Mutating a nanobody against an archaeal HTH cro/C1-type protein

The site on this target, an archaeal HTH cro/C1-type domain-containing protein, is a largely helical surface where aromatic and aliphatic side chains lie among glutamates, lysines and arginines. The chemical problem is to cover the nonpolar parts without burying a charge that has no partner. All structures and binding effects here are model predictions, and experiments might show otherwise.

Target sequence: MSASNSEDATTLIRRSLERELGLLEMKKRLTQEQIKEFERQYGMDSTEFIKRFEAGKLGDSQDCFEWWGLLRGLGAIEKEIKKARAVLFS

Starting binder, a nanobody (VHH) of 125 residues: QVQLQESGGGLVQAGGSLRLSCAASGRTDSIIIMGWFRKAPGKEREFVAAIVFRDGSIYYADSVKGRFAFSRDNAKNTVYLQMNSLKPEDTAVYYCVARRFRPRSPGSLRRDTYWGQGTQVTVSS

Structure prediction before any mutation:
């Protein structure tokens, strides 16, 4: 195996991770915009919403589980972005 | 379309245990969150527990922390709720819930949540 073959494989892996990071950041932006729509629609910031929802104070409307799911899904996306950046820029 | 089938409910003495199961079928490859809610007589339906599939994070309502354990069988699209140290106040119909991710336009709100039919849990004193 030549050195150029090893560099080609490393370059392909890096490009794949950069593409994945770009997709994750797009998903983050879209998720944040959907969250803002719920905040606007219900006149409540997401920090207050999570407290009330997880304490059982808001009931179970379809919108509440959707909004909660977006907020917790955003956290998961942000963890993945942090991991991808740590690999790319370490 | 996602269909959710709960099982494992029943009658149990206070201090006892039950294990609920929820199997998902249909368009399950896009499910990103599964969880449990419960509805007791005279109360609002409330959040119990949920898992985020992407990172495995599990969230519990304060009233069940330390007593209930949520788990997932990745191979079977099935989630479980192990309920220990049951109290009469845990008596409720327990509903499985799932959320799908679907691409959508910015600024558009879509409902991607599916509910099961519920399973009764009764805890006698």
């Amino acid at each position: 195996m030549s050195a150029s073959n090893s560099e080609d494989a490393t370059t392909l892996i890096r490009r794949s991770l950069e593409r994945e990071l770009g997709l994750l950041e797009m998903k983050k932006r879209l998720t944040q915009e959907q969250i803002k729509e719920f905040e606007r629609q219900y006149g409540m910031d997401s920090t207050e919403f999570i407290k009330r929802f997880e304490a059982g104070k808001l009931g179970d409307s379809q919108d509440c589980f959707e909004w909660w799911g977006l907020l917790r899904g955003l956290g998961a996306i942000e963890k993945e972005i942090k991991k991808a950046r740590a690999v790319l820029f370490s | 379309q996602v269909q959710l089938q709960e099982s494992g409910g029943g009658l149990v003495q206070a201090g006892g245990s039950l294990r609920l199961s929820c199997a998902a079928s249909g368009r399950t490859d896009s499910i990103i969150i599964m969880g449990w809610f419960r509805k007791a007589p005279g109360k609002e339906r409330e959040f119990v527990a949920a898992i985020v599939f992407r990172d495995g994070s599990i969230y519990y309502a304060d009233s069940v922390k330390g007593r209930f354990a949520f788990s997932r069988d990745n191979a079977k699209n099935t989630v479980y709720l192990q309920m220990n140290s049951l109290k009469p106040e845990d008596t409720a119909v327990y509903y499985c819930v799932a959320r799908r991710f679907r691409p959508r336009s910015p600024g558009s709100l879509r409902r991607d949540t599916y509910w099961g039919q519920g399973t009764q849990v009764t805890v006698s004193s």

Residues are numbered sequentially along each chain, not by an antibody scheme. At the outset, the binder's I33, F37, F47, A50, Y59 and V97 gather around the target's F53, F65 and W68. CDR2 extends to the target's R72, A76, K79 and E80, while CDR3 passes over its E66 and L70. Each mutant is made from, and compared with, the best design so far, called the incumbent. Every mutation is in the binder.

1. V97N, D112S and T113R together are predicted to render the binder less potent, and the starting design stays. In that design, these CDR3 positions meet a short stretch of target helix. V97 and T113 lie against the target's F65, T113 hydrogen-bonds to its E66, and D112 bonds to E66 through the backbone despite their like charges. The mutant has no reliable modelled pose. A polar amide or a long cation may be a poor neighbour for the F65 ring, but no single mutation can be blamed.

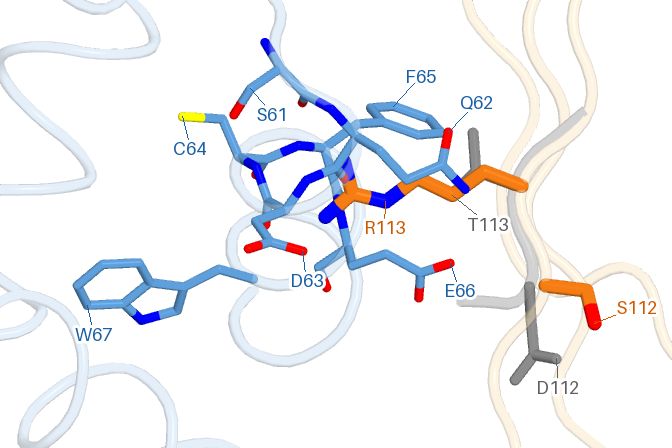
T113R and D112S, laid onto the earlier pose near the target's Q62, F65 and E66, with old side chains gray, new ones orange and target residues blue. Throughout, dashed lines are the polar contacts of just the one model drawn; the discussion ignores those that don't recur across predictions.

2. The CDR2 mutant Y59R is a weaker predicted binder than the incumbent and is dropped. The tyrosine rests against the target's W68 and R72, and an aromatic ring suits both an indole and a guanidinium group. With arginine there, the complex cannot be placed with confidence. Losing the ring is a plausible cause, perhaps compounded by a new positive charge beside the target's R72.

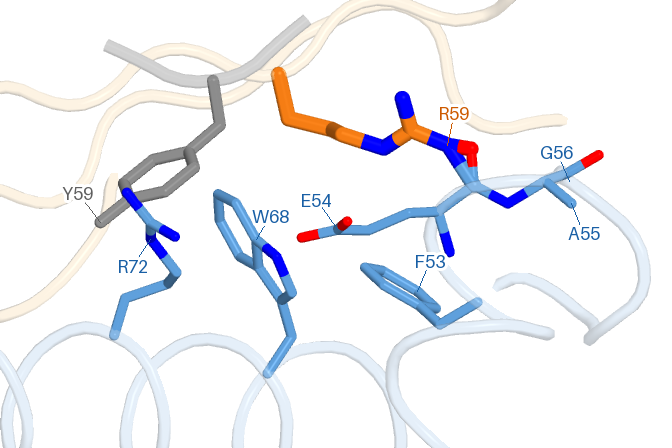
Y59R with the target's E54, W68 and R72.

3. R54K, also in CDR2, is computed to harm binding and is not kept. The arginine lies along the target's A76, I77 and E80, close to the like charge of its K27. The lysine mutant yields no trustworthy pose. Since the charge is unchanged, the likely difference is arginine's longer reach and flat guanidinium group, which can lie against a helix while offering hydrogen bonds to a glutamate.

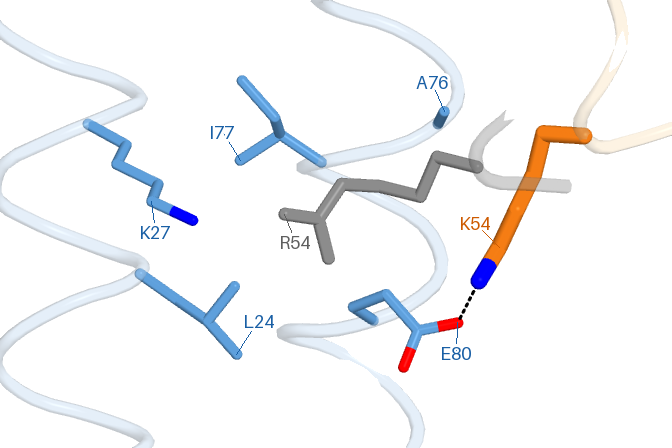
R54K among the target's K27, A76, I77 and E80.

4. After P106D, the binder is expected to hold the target more loosely, so the proline stays. This CDR3 residue only grazes the target's E33, and the mutant's position on the target is uncertain. So light a contact explains little by itself. Aspartate might be repelled by that glutamate, or the loop might depend on proline to restrict its backbone.

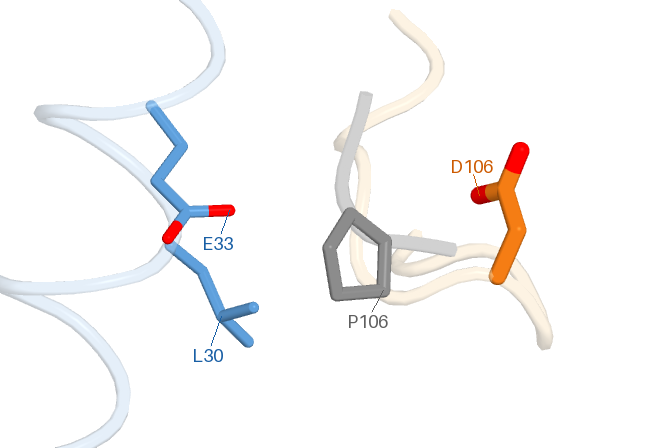
P106D laid onto the earlier pose, beside the target's L30 and E33.

5. S57Q renders the binder more potent in the prediction, and this mutant becomes the incumbent. The CDR2 serine only brushes the target's K79, and the glutamine makes no persistent contact with the target. The gain appears elsewhere, as a backbone-to-backbone hydrogen bond between the binder's framework residue D62 and the target's E54. The mutation may let the binder settle a little differently, though the local contacts do not show how.

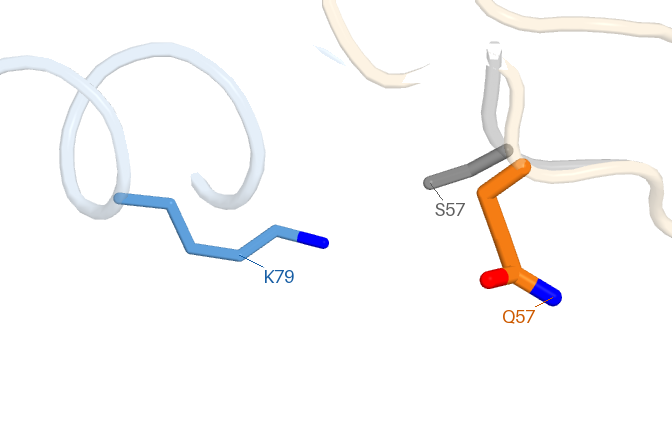
S57Q and the target's K79.

6. Y59M makes a weaker binder in the model and is set aside. It again removes the CDR2 ring that lies against the target's W68 and R72, and again no dependable pose emerges. Methionine is uncharged, so repulsion cannot account for both substitutions at this position. The simpler inference is that these target residues favor tyrosine's broad, rigid face over a flexible chain, although its hydroxyl could also matter.

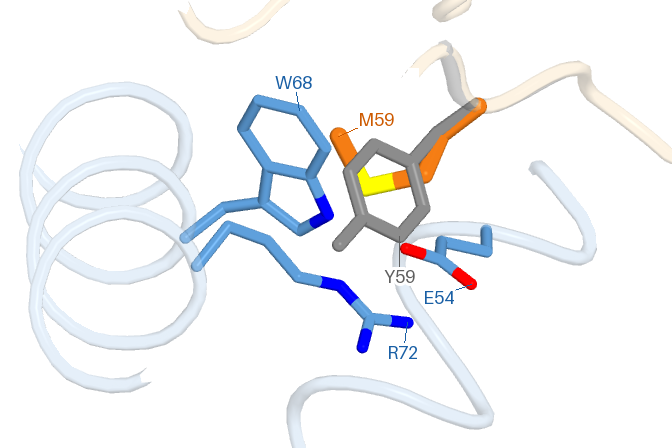
Y59M laid onto the earlier pose, near the target's E54, W68 and R72.

7. For predicted binding, D55L is very harmful, and the incumbent stands. This CDR2 aspartate touches the target's A76 and forms a salt bridge with its K79. The leucine mutant has no convincing placement. The mutation both removes a charge and puts a larger, nonpolar side chain beside a lysine, and this mutant alone cannot separate those effects.

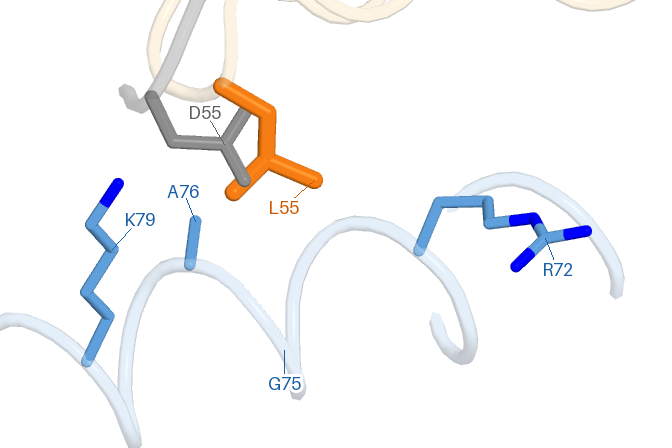
D55L facing the target's R72, G75, A76 and K79.

8. With R104N, the modelled grip on the target is looser, and the arginine is retained. In the incumbent, this CDR3 side chain leans on the target's Q34, whereas the shorter asparagine keeps no regular contact. The binder's R99 gains contact with the target's F65, but that does not compensate. Arginine's reach or charge may help to position this part of the loop.

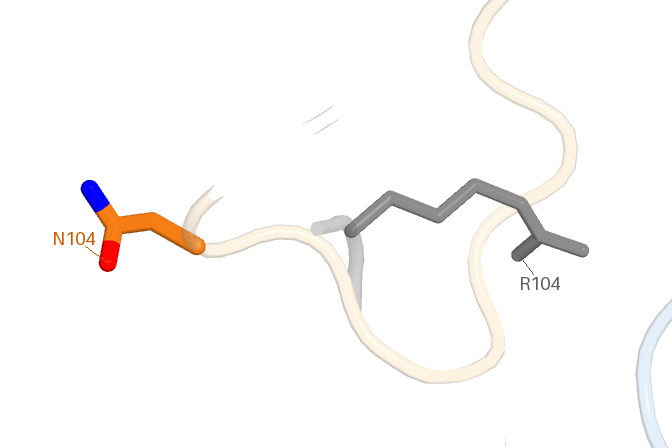
R104N, with the earlier binder laid onto the mutant's pose and no target residue near enough to be drawn.

9. D55G leaves the binder neither more nor less potent by prediction, and it is not adopted. Glycine gives up both the contact with the target's A76 and the salt bridge to its K79, with nothing lasting in their place. That salt bridge therefore seems dispensable, as exposed ion pairs often are. The large penalty for D55L more probably comes from leucine's bulk or nonpolar character, or from its effect on the CDR2 turn.

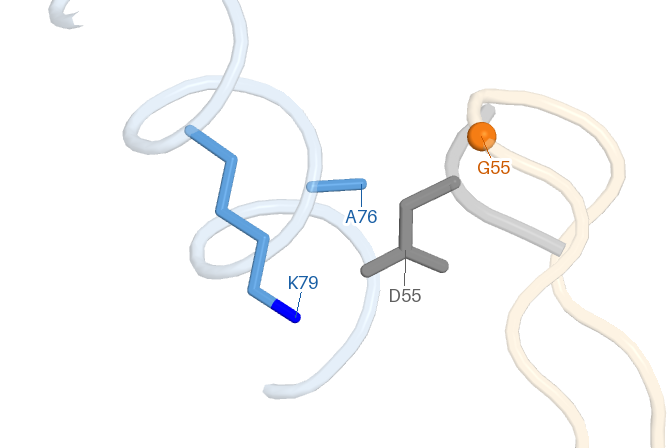
D55G with the target's A76 and K79.

10. The CDR3 mutant F101Y is computed to be about as effective a binder as the incumbent, which keeps its place. Phenylalanine lies against the target's K27, and tyrosine only skims that residue. The added hydroxyl finds no evident partner, and the lighter contact costs nothing apparent. The ring's contact with the lysine probably contributes little.

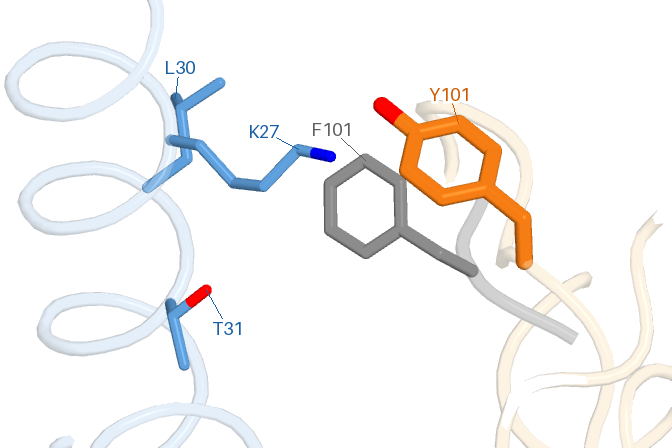
F101Y near the target's K27, L30 and T31.

11. V52K is strongly harmful to modelled binding and is discarded. In the incumbent, this CDR2 valine makes only glancing contact with the target's R72 and A76, and the lysine mutant cannot be reliably positioned. A light contact does not mean there is room to spare. Lysine would probably crowd the helix and bring a positive charge close to the target's R72.

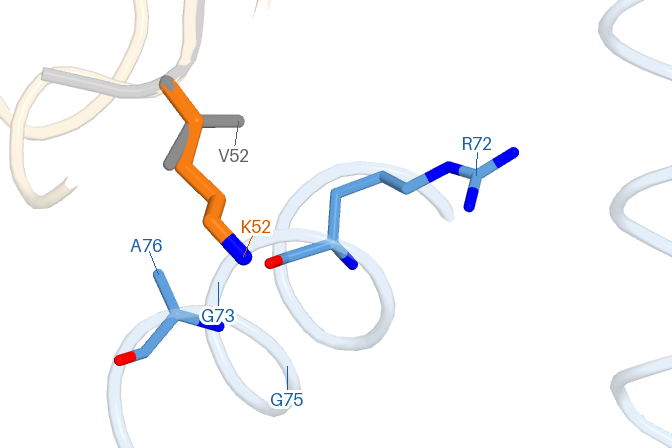
V52K laid onto the earlier pose, next to the target's R72, G73, G75 and A76.

12. After A50F, the binder is predicted to hold on far more loosely, so alanine remains. Its methyl group in CDR2 sits against the target's W68, and the mutant gives no credible pose. Although another aromatic ring might seem a natural partner for tryptophan, the binder's I33, F47 and Y59 already surround that side chain. Phenylalanine probably takes up space that the indole needs.

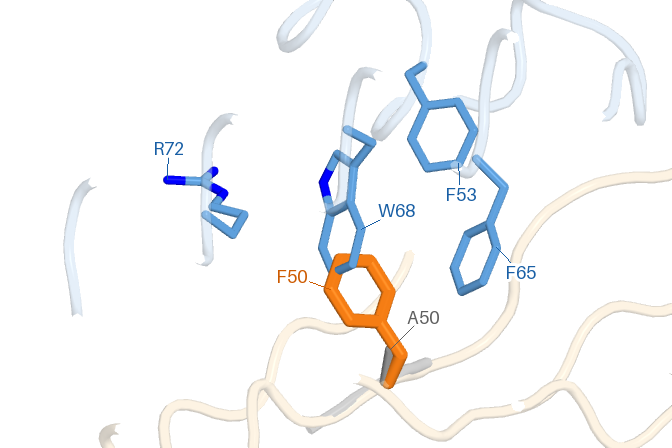
A50F laid onto the earlier pose, among the target's F53, F65, W68 and R72.

13. R99L renders the binder far more potent in the model and is carried forward with S57Q. This CDR3 arginine formed a salt bridge with the target's E66 in the starting design, but in the incumbent it only lies against the target's L70. Leucine instead fits against the target's F65 and E66. Nearby, the binder's F101 gains contact with the target's G69 and L70, and its R111 hydrogen-bonds to the target's Q34. Replacing a poorly paired charge with a compact hydrocarbon plausibly lets CDR3 close onto the helix.

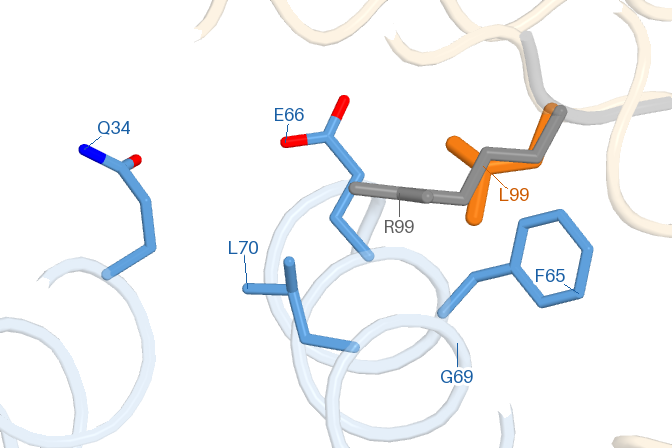
R99L with the target's Q34, F65, E66, G69 and L70.

14. F101V is a stronger predicted binder and becomes the incumbent. The CDR3 phenylalanine now lies on the target's G69 and L70, while valine is only just within reach of L70. In exchange, the binder's L109 meets the target's L30, and its R111 meets the target's L70. Tyrosine kept the ring's bulk and made little difference, albeit before R99L. Together these results suggest that the ring is unnecessary and that a smaller residue lets the rest of the loop fit better.

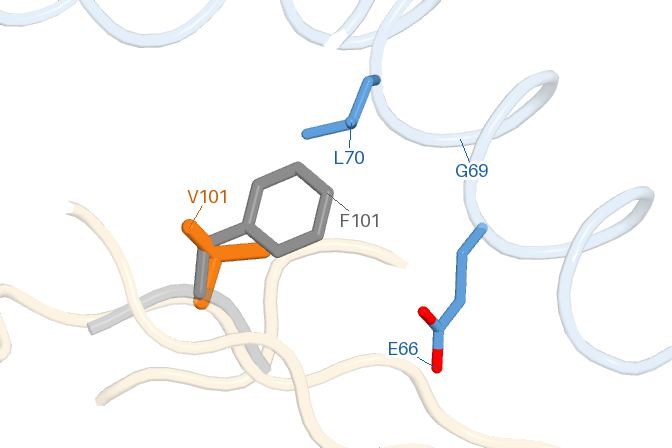
F101V beside the target's E66, G69 and L70.

15. I33W is computed to be very harmful to binding and is rejected. In CDR1, tryptophan touches the same target residues as isoleucine does: F65, W68 and G69. However, the backbone hydrogen bond between the binder's D62 and the target's E54 disappears. The larger ring may wedge the partners apart or tilt the binder, so an unchanged set of neighbours need not mean an equally good fit.

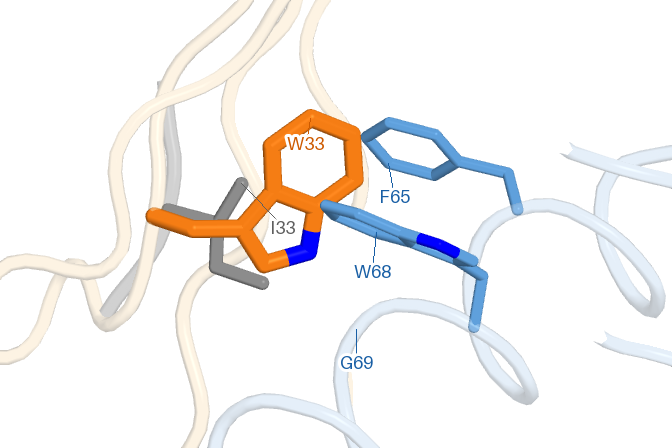
I33W against the target's F65, W68 and G69.

16. After T113I, the binder is expected to hold on about as tightly as the incumbent, and the mutation is not taken up. Both CDR3 side chains touch the target's Q62 and F65, but isoleucine replaces threonine's hydrogen bond to the target's E66 with simple packing. Elsewhere, the binder's L109 loses its backbone hydrogen bond to the target's Q34, and its R111 leaves the target's F38. Extra nonpolar contact may roughly offset these losses.

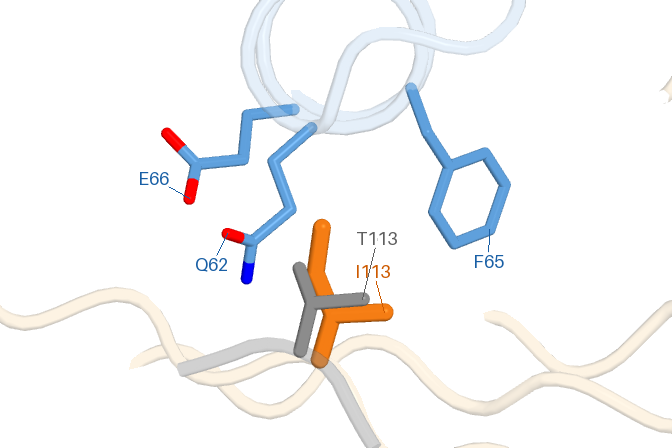
T113I with the target's Q62, F65 and E66.

17. P103I, G107W and T113S, all in CDR3, together render the binder more potent by prediction, and all are kept. P103 has no sustained target contact, whereas isoleucine lies against the target's M26, K27 and L30. Tryptophan at 107, like the glycine before it, merely grazes the target's L30. Serine at 113 gives up threonine's contact with the target's Q62, keeps the F65 contact and the E66 hydrogen bond, and adds packing and a backbone bond to E66. The new nonpolar contact at 103 is an attractive explanation, but no mutant isolates it.

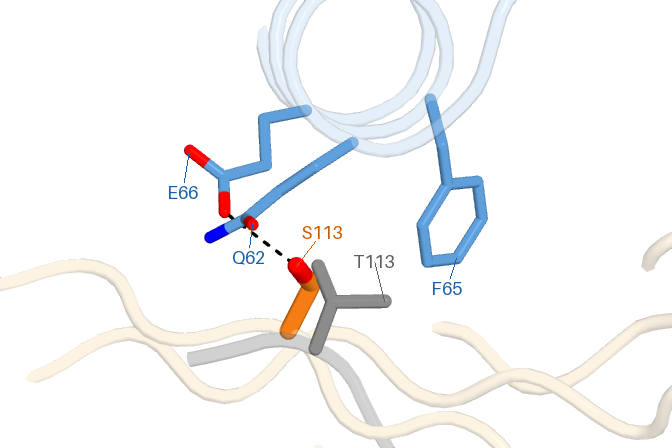
T113S with the target's Q62, F65 and E66.

The best design overall carries S57Q, R99L, F101V, P103I, G107W and T113S. It is predicted to bind far better than the starting design, with a confidently modelled interface.

Final sequence: QVQLQESGGGLVQAGGSLRLSCAASGRTDSIIIMGWFRKAPGKEREFVAAIVFRDGQIYYADSVKGRFAFSRDNAKNTVYLQMNSLKPEDTAVYYCVALRVRIRSPWSLRRDSYWGQGTQVTVSS

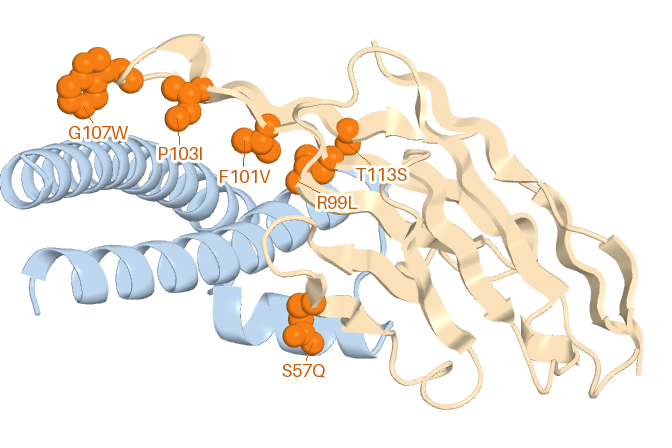
The whole final complex, with the target pale blue, the binder pale orange and the side chains that differ from the start as orange spheres.

The predictions favor a closely fitted, mostly nonpolar surface around the target's F53, F65, W68 and G69. The binder supplies it with aromatics at 37, 47 and 59, alanine at 50, and moderate aliphatic side chains at 33, 97 and 99. Leucine in place of arginine at 99 gives the largest gain, and a small residue at 101 appears to help the loop settle. In the final model, the binder's I103 and L109 extend this cover to the target's L30.

Among polar contacts, the predictions favor arginine over lysine at binder position 54, which ends up paired with the target's E80. The binder's R111 and S113 engage the target's E66, although isoleucine is tolerated at 113, and the salt bridge from the binder's D55 appears optional. They also favor keeping the binder's R104 and P106, each tested before CDR3 was remodelled. The changes to avoid are large rings at 33 or 50, lysine at 52, leucine at 55, and a flexible chain in place of the tyrosine at 59.